The target was the two-component-system connector protein AriR from Pantoea.

Target sequence: MQQILNSDGSELIYALENIDDIYEEEKRIFFTAIRTLLTGTGSVTSREVLFYLIGEMEATTDVVRLDVLRTCLEILMGLKNPAQAV

Starting nanobody (both chains numbered sequentially): EVQVVESGGGLVQPGGSLRLSCAASGFTSSGSLRRVGWYRQAPGNQHERVAIIFSFSDQFYPDSVKGRFTISRDNAKNTGYLQMNSLKSEDTAVYYCAASIGKSGSRAYWGQGTQVTVSS

The two are predicted to dock like this:
């Protein structure tokens, strides 16, 4: 990116702000990822967030954190395929 | 259709106890109750999460209820519970259960709420 708010990035941020409050821990991880990506590469795409999440999963053995990160992956995949969210 | 129904609310004196139930049903796949959160909202306030239980049964509570409230889950019955002890007038609110089920990670289901009133 170049651009912080291209259509993919802005759609992703909007969707993440509107996920259910039961996923508060997941929201925090997503916004940390977004902040990290904006500071580092200057862009946010679904693919970059995916790789960020995979990196975080590889870096931890905490079973609660792994469950939260896996739930982040499910949320991210559901945003790509909303018909499968049911 | 997936449904979440709270029960167990009512009127209780300060220092008393109530047990809330959160029954989930209507699964169309082999989903199971994965995460349960209890929230409350008093008039004029934003809602507050008072308990959450994760897939591996780890539990978290805010300081306002820690030591007094206990969340639990019975996956055989697809039911979550909130045991509320040492109730205070400040605990008066509508209590809502939210649940995530199976691979519906982006979707959560909310009950209609159950009133808890702590009054002399």
């Amino acid at each position: 990116m170049q651009q912080i708010l291209n259509s993919d990035g802005s759609e992703l941020i909007y969707a993440l702000e509107n996920i259910d409050d039961i996923y508060e821990e997941e929201k925090r991880i997503f916004f940390t990822a977004i902040r990290t990506l904006l500071t580092g590469t200057g862009s946010v795409t679904s693919r970059e967030v995916l790789f960020y999440l995979i990196g975080e999963m590889e870096a931890t053995t905490d079973v609660v954190r792994l469950d939260v990160l896996r739930t982040c992956l499910e949320i991210l995949m559901g945003l790509k395929n909303p018909a499968q969210a049911v | 259709e997936v449904q979440v129904v709270e029960s167990g609310g009512g009127l209780v004196q300060p220092g008393g106890s109530l047990r809330l139930s959160c029954a989930a049903s209507g699964f169309t796949s082999s989903g199971s109750l994965r995460r349960v959160g209890w929230y409350r909202q008093a008039p004029g306030n934003q809602h507050e999460r008072v308990a959450i239980i994760f897939s591996f049964s780890d539990q978290f509570y805010p300081d306002s209820v820690k030591g007094r409230f206990t969340i639990s889950r019975d996956n055989a019955k697809n039911t979550g519970y909130l045991q509320m002890n040492s109730l205070k007038s400040e605990d008066t609110a509508v209590y809502y259960c939210a649940a995530s089920i199976g691979k519906s990670g982006s979707r959560a289901y909310w009950g209609q709420g159950t009133q808890v009133t702590v009054s002399s």

All structures and effects on binding described here were computed predictions rather than measurements.

## Mutant 1

The substitution p.Phe54Tyr added a hydroxyl to a binder CDR2 ring that rested against target Glu25. The mutant ranked worse than the starting design. It could not be placed reliably on the target, perhaps because the hydroxyl was difficult to bury.

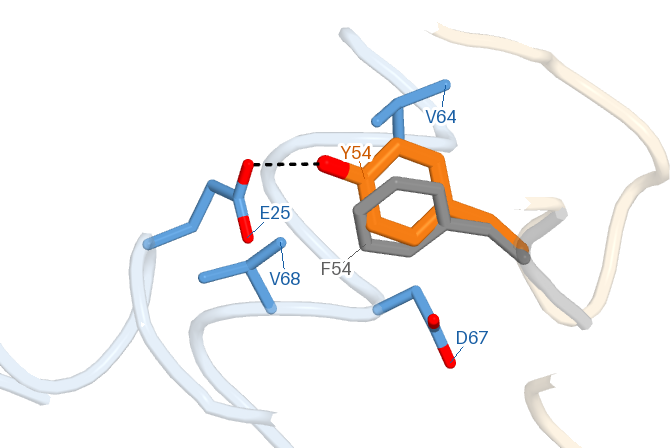
Substitution p.Phe54Tyr, with the old side chain gray, the new one orange, and target Glu25, Val64, Asp67 and Val68 blue. The close-ups each come from a single predicted structure, whose polar contacts are dashed; a bond that most other predictions lack is treated as absent in the text.

## Mutant 2

Three binder side chains were shortened in p.Arg34Ser/p.Arg35Ala/p.Ser100Ala. In CDR1, Arg34 had hydrogen-bonded to target Thr71 and paired with Glu74, while Arg35 bonded to the target's Ile22 backbone and paired with Glu26. Ser100 in CDR3 had touched target Tyr23. The predicted effect was strongly negative. No convincing complex emerged, plausibly for want of the salt bridges, although the substitutions were not tested separately.

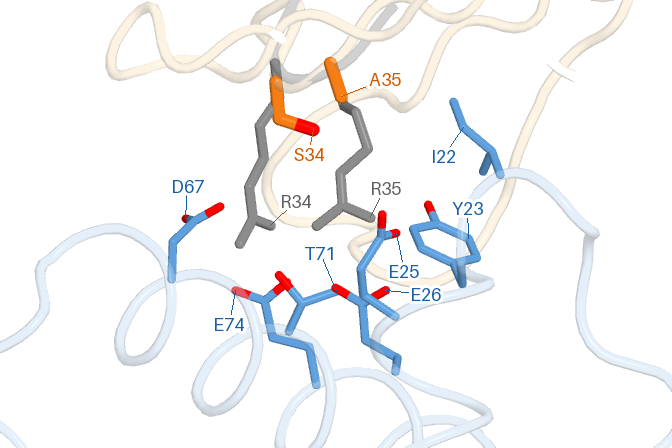
Substitutions p.Arg34Ser/p.Arg35Ala overlaid on the earlier pose, with target Ile22, Glu26, Thr71 and Glu74.

## Mutant 3

In CDR3, p.Ser104Glu replaced a serine that had no stable contact with the target. The ranking was essentially unchanged, and serine was retained. Binder Phe56 picked up target Val63, but the glutamate found no partner, suggesting a position outside the interface.

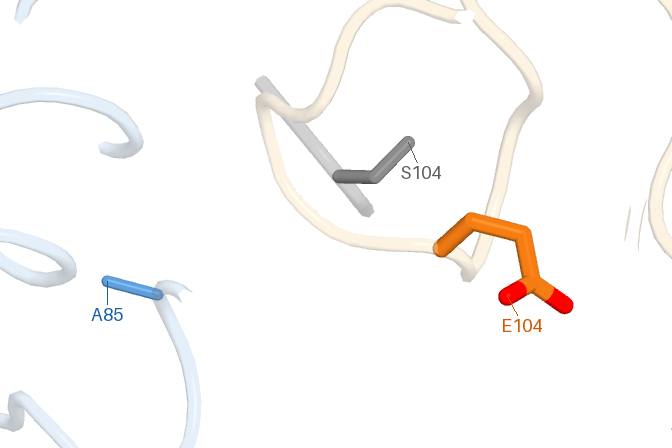
Substitution p.Ser104Glu with target Ala85.

## Mutant 4

With p.Asp58Asn, a CDR2 residue lying against target Val64 lost its charge. The predicted effect was neutral, so the starting design stayed. The similarly sized asparagine kept that contact, which apparently did not depend on charge.

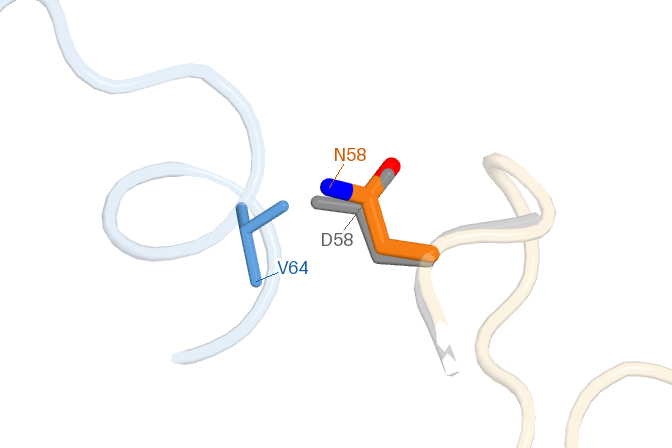
Substitution p.Asp58Asn with target Val64.

## Mutant 5

The substitution p.Ile52Met altered a CDR2 residue that only grazed target Ile22 and Glu25. It was expected to reduce affinity greatly. No reliable binding mode was found; the longer, unbranched methionine may have fitted poorly or given the loop less support.

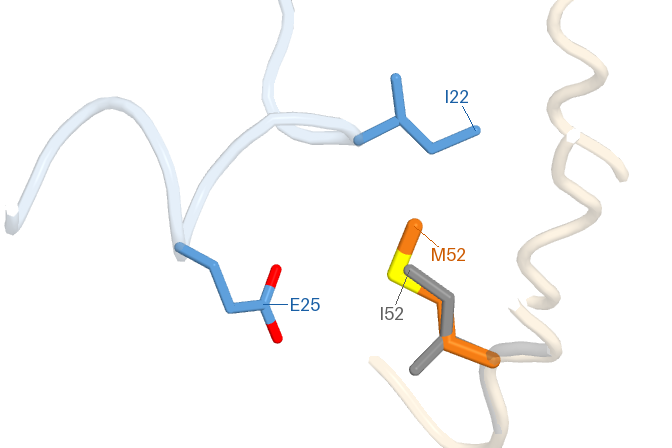
Substitution p.Ile52Met overlaid on the earlier pose, with target Ile22 and Glu25.

## Mutant 6

In p.Arg34Tyr/p.Arg35Glu/p.Arg107Leu, the arginines paired with target Glu74 and Glu26 were replaced along with CDR3 Arg107, whose backbone bonded to target Tyr23. This mutant ranked far worse. Its placement was uncertain, but removing positive charges and adding a negative one probably suited the acidic surface badly.

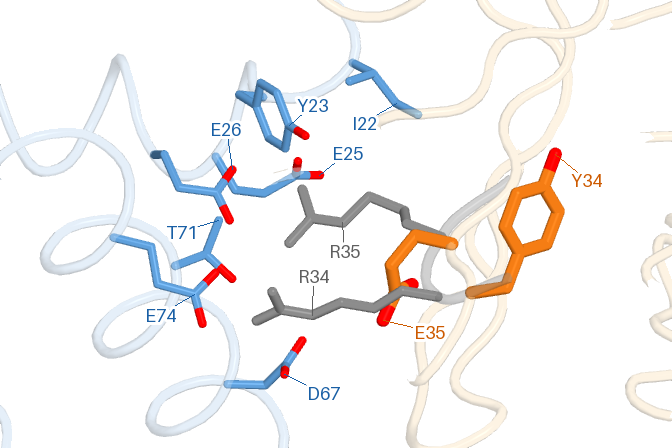
Substitutions p.Arg34Tyr/p.Arg35Glu overlaid on the earlier pose, with target Tyr23, Glu26 and Glu74.

## Mutant 7

The substitution p.Ala108Arg enlarged a CDR3 residue that sat against target Asp20. A large loss of affinity was predicted. Despite the prospect of a salt bridge, no dependable complex formed, suggesting too little room for arginine.

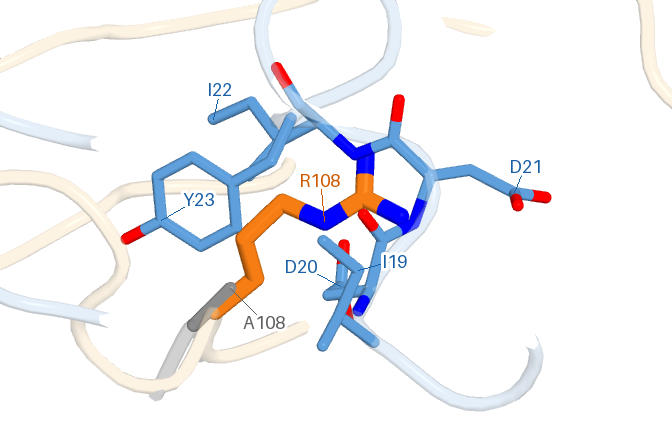
Substitution p.Ala108Arg overlaid on the earlier pose, with target Ile19 through Tyr23.

## Mutant 8

At the same site beside target Asp20, p.Ala108Ile introduced an uncharged, branched side chain. It too ranked far worse, with no well-defined pose. Because chemically different replacements fared alike, size was the likely constraint.

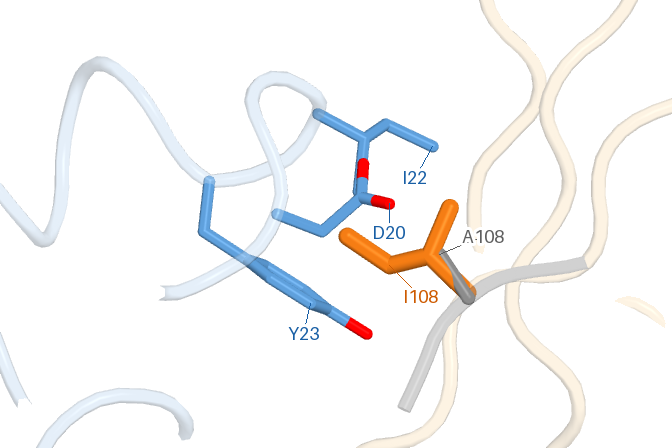
Substitution p.Ala108Ile overlaid on the earlier pose, with target Asp20, Ile22 and Tyr23.

## Mutant 9

The substitution p.Arg107Thr shortened the CDR3 residue whose backbone bonded to target Tyr23. Predicted affinity hardly moved, and the change was not kept. Threonine merely brushed target Tyr23 and Ala85, so both the arginine and its hydrogen bond appeared dispensable.

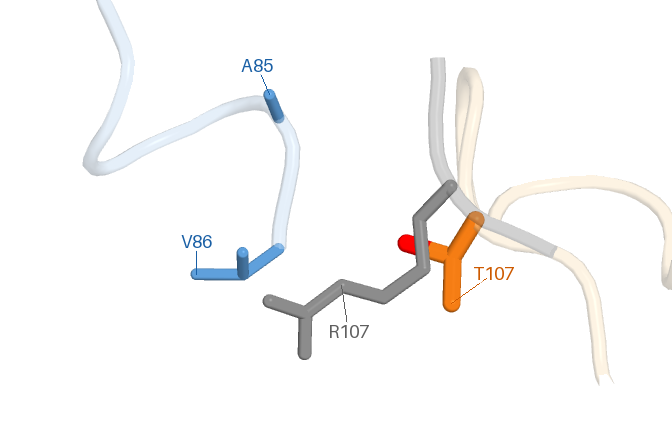
Substitution p.Arg107Thr with target Ala85 and Val86.

## Mutant 10

The combination p.Ser55Asp/p.Asp58Asn/p.Gly105Val spanned CDR2 and CDR3. Ser55 had skimmed target Asp67, Asp58 had touched target Val64, and the Gly105 backbone had bonded to target Tyr23. The mutant ranked far better and became the best design so far.

The backbones of binder Asp55, Phe56 and Asn58 now hydrogen-bonded to target Asp67, and binder Phe54 reached target Val64 and Asp67. Asp55 met target Thr71, Asn58 spread across target Val63 and Val64, and Val105 added packing against target Tyr23 and Ile75. Binder Tyr39, Phe60 and Arg107 lost contacts, but closer seating of CDR2 on the target helix probably outweighed this.

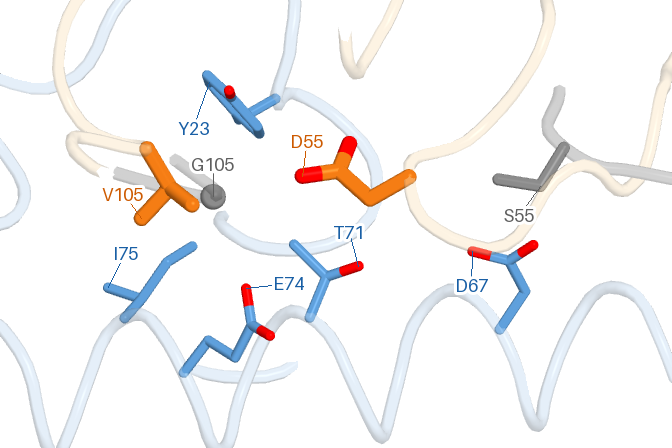
Substitutions p.Ser55Asp/p.Gly105Val with target Tyr23, Asp67, Thr71, Glu74 and Ile75.

## Mutant 11

Next came p.Ile52Ala/p.Phe54His/p.Tyr109Val. Phe54 had lain among target Glu25, Val64, Asp67 and Val68, whereas Ile52 scarcely reached target Ile22 and CDR3 Tyr109 had no regular partner. The predicted effect was strongly negative relative to the best design so far. His54 hydrogen-bonded to target Glu25 but left the other residues, and binder Asp55 and Phe56 lost their bonds to target Asp67. Weaker hydrophobic packing may have unseated the loop, though no single substitution could be blamed.

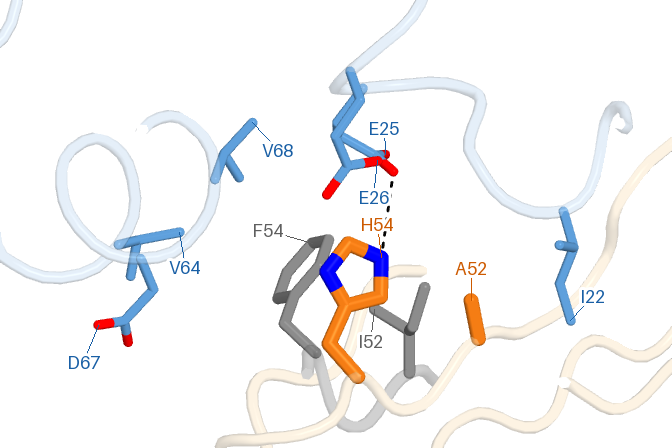
Substitutions p.Ile52Ala/p.Phe54His with target Ile22, Glu25, Val64, Asp67 and Val68.

## Mutant 12

The set p.Phe54Arg/p.Phe56His/p.Val105Trp replaced the same ring, a second ring covering target Asp67, Arg70, Thr71 and Glu74, and the valine against target Tyr23 and Ile75. The mutant ranked worse. Arg54 formed salt bridges with target Glu26 and Asp67, and Trp105 additionally reached target Asp20 and Glu74, but His56 held only target Asp67. The gains apparently did not repay the lost CDR2 packing and backbone bonds.

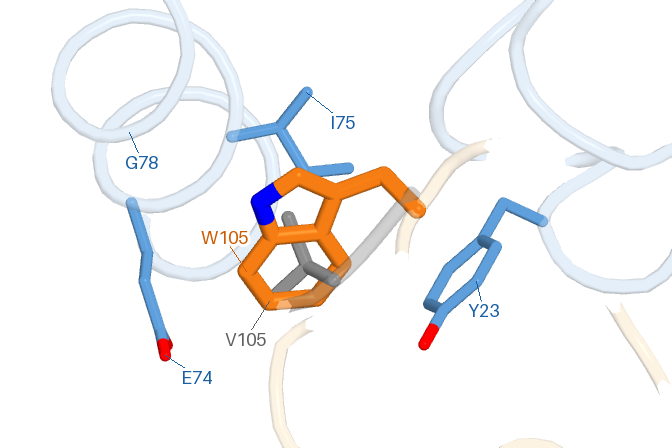
Substitution p.Val105Trp with target Tyr23, Glu74, Ile75 and Gly78.

## Mutant 13

Alone, p.Phe54Arg put a charge in place of the ring beside target Val64 and Val68. It was expected to reduce affinity sharply. Arginine paired only with target Glu25, and binder Asp55 and Phe56 lost their bonds to target Asp67. A salt bridge seemed a poor substitute for the ring, and the accompanying substitutions in mutant 12 had presumably softened the loss.

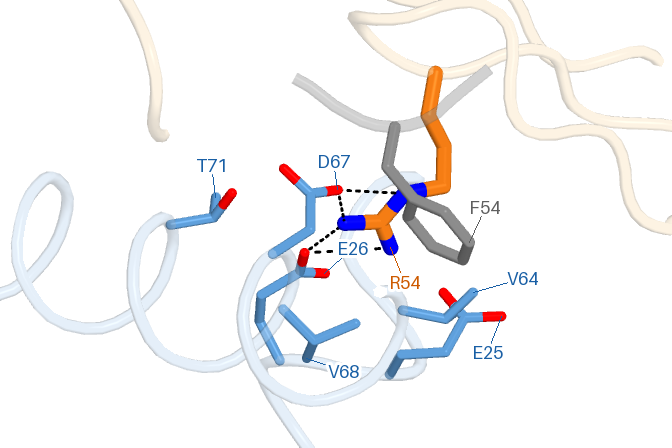
Substitution p.Phe54Arg with target Glu25, Glu26, Val64, Asp67 and Val68.

## Mutant 14

The reversion p.Asp55Ser removed an aspartate that bonded through its backbone to target Asp67, touched Thr71 and lay near the like-charged Glu74. The result ranked far worse. Serine made no lasting contact, and neighboring binder Phe54 and Phe56 lost interactions with target Asp67. Asp55 therefore mattered despite possible repulsion, perhaps by shaping the loop.

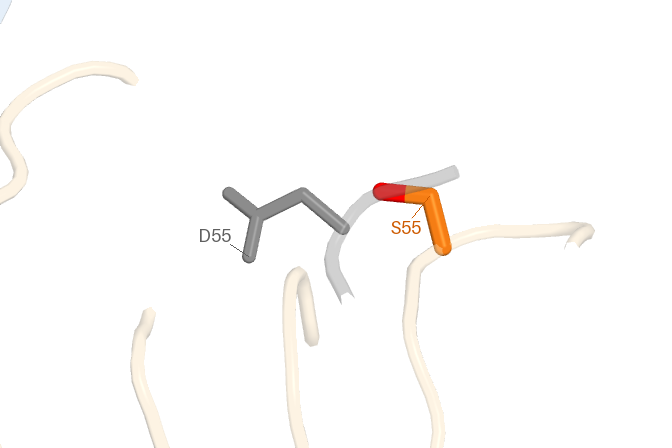
Substitution p.Asp55Ser, with the old binder overlaid on the new pose and no target residue near enough to draw.

## Mutant 15

In CDR3, p.Ser106Thr added a methyl group to a residue in glancing contact with target Asn18, Ile19 and Asp20. The predicted effect was positive, making this the best design so far. Threonine nestled against target Ile19 and Ile75, although binder Val105 no longer packed against target Tyr23. The added nonpolar surface probably suited the isoleucines.

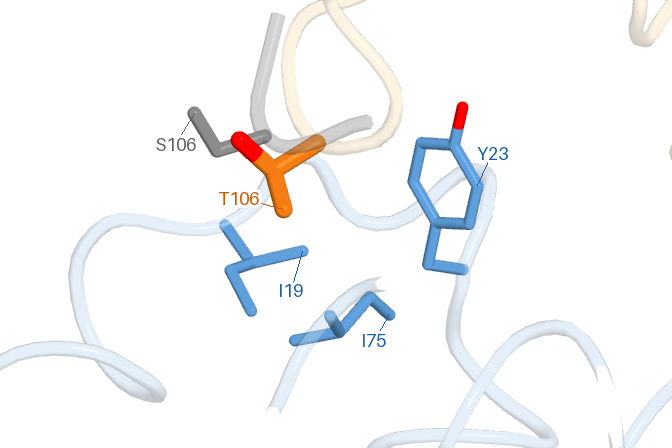
Substitution p.Ser106Thr with target Ile19, Tyr23 and Ile75.

## Mutant 16

The combination p.Gly37Met/p.Asp55Gln/p.Asn58His changed a CDR1 glycine that grazed target Ile22 and two CDR2 residues bonded to target Asp67. It ranked far worse than the best design so far. No trustworthy pose remained, leaving crowding at position 37 and distortion of CDR2 as possible causes.

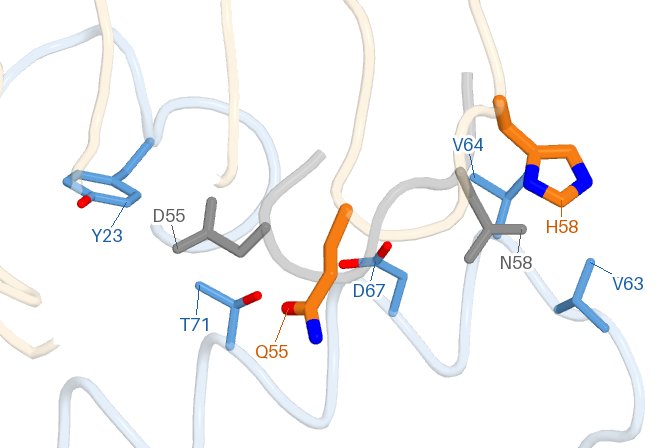
Substitutions p.Asp55Gln/p.Asn58His with target Val63, Val64, Asp67 and Thr71.

## Mutant 17

Within CDR2, p.Phe54Leu/p.Asp55Ser/p.Ser57Gly replaced the ring beside target Val64 and Val68 and two residues with backbone bonds to target Asp67. Affinity was predicted to fall steeply. Gly57 kept its bond, but Ser55 did not, and Leu54 touched only target Asp67. The changes at positions 54 and 55 may both have contributed.

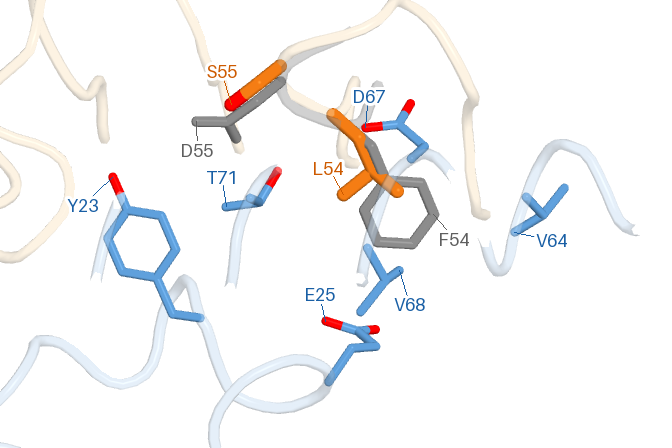
Substitutions p.Phe54Leu/p.Asp55Ser with target Glu25, Val64, Asp67, Val68 and Thr71.

## Mutant 18

In p.Phe56Thr/p.Asn58Lys/p.Lys103Phe, the original CDR2 residues had lined the target helix from Val63 to Glu74, while CDR3 Lys103 had brushed target Ala85 and Val86. The predicted effect was strongly negative. The binder shifted, Thr56 and Lys58 lacked the bonds to target Asp67, and Phe103 found no stable partner. Loss of the CDR2 fit was the likeliest explanation.

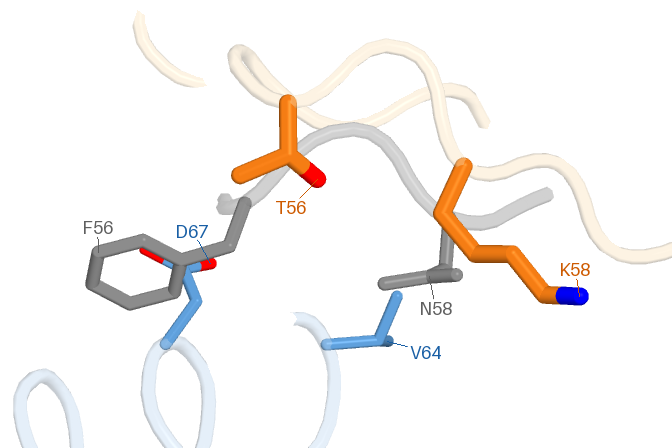
Substitutions p.Phe56Thr/p.Asn58Lys with target Val64 and Asp67, the old binder overlaid on the new pose.

## Mutant 19

By itself, p.Phe54Leu placed a smaller hydrophobic residue where the ring had met target Glu25, Val64, Asp67 and Val68. The mutant ranked far worse. Leucine retained only the Asp67 contact, suggesting that the site required the reach and flat shape of phenylalanine as well as its hydrophobicity.

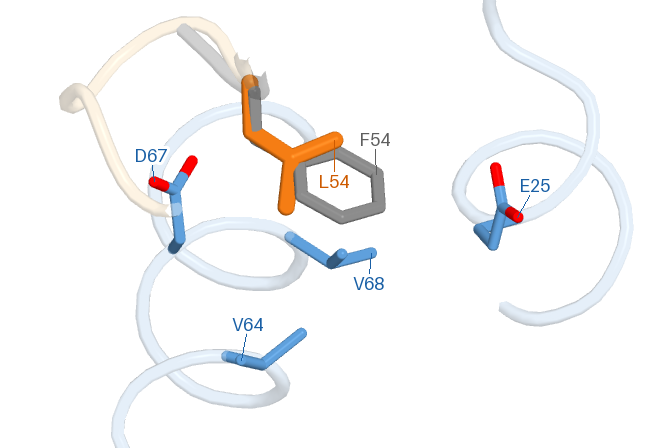
Substitution p.Phe54Leu with target Glu25, Val64, Asp67 and Val68.

## What the predictions favored

The best design overall was mutant 15, which carried p.Ser55Asp/p.Asp58Asn/p.Gly105Val/p.Ser106Thr. It ranked far better than the start and had a confidently predicted interface.

Final sequence: EVQVVESGGGLVQPGGSLRLSCAASGFTSSGSLRRVGWYRQAPGNQHERVAIIFDFSNQFYPDSVKGRFTISRDNAKNTGYLQMNSLKSEDTAVYYCAASIGKSVTRAYWGQGTQVTVSS

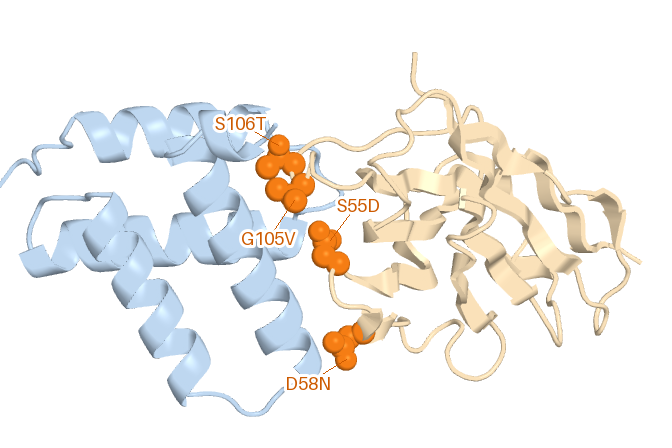
The final complex, with the target pale blue, the binder pale orange and side chains differing from the start as orange spheres.

The predictions favored a CDR2 loop whose backbone at positions 55 to 58 hydrogen-bonded to target Asp67. Single substitutions gave the clearest support to phenylalanine at 54 and aspartate at 55; Phe56 and Asn58 were supported by their contacts and by combined changes. In CDR3, compact branched residues suited the nonpolar patch, with Val105 against target Ile75 and Thr106 against target Ile19 and Ile75. Binder Arg34, Arg35 and framework Arg49 complemented the target's glutamates, while Ser100 and Trp110 hydrogen-bonded to target Tyr23 and Asp20, respectively.

The predictions disfavored replacing binder Phe54 with tyrosine, arginine or leucine, returning Asp55 to serine, enlarging Ala108, or placing methionine at 52, as well as combinations that removed the CDR1 arginines. Even on this acidic surface, new salt bridges did not compensate for a loosened CDR2 fit.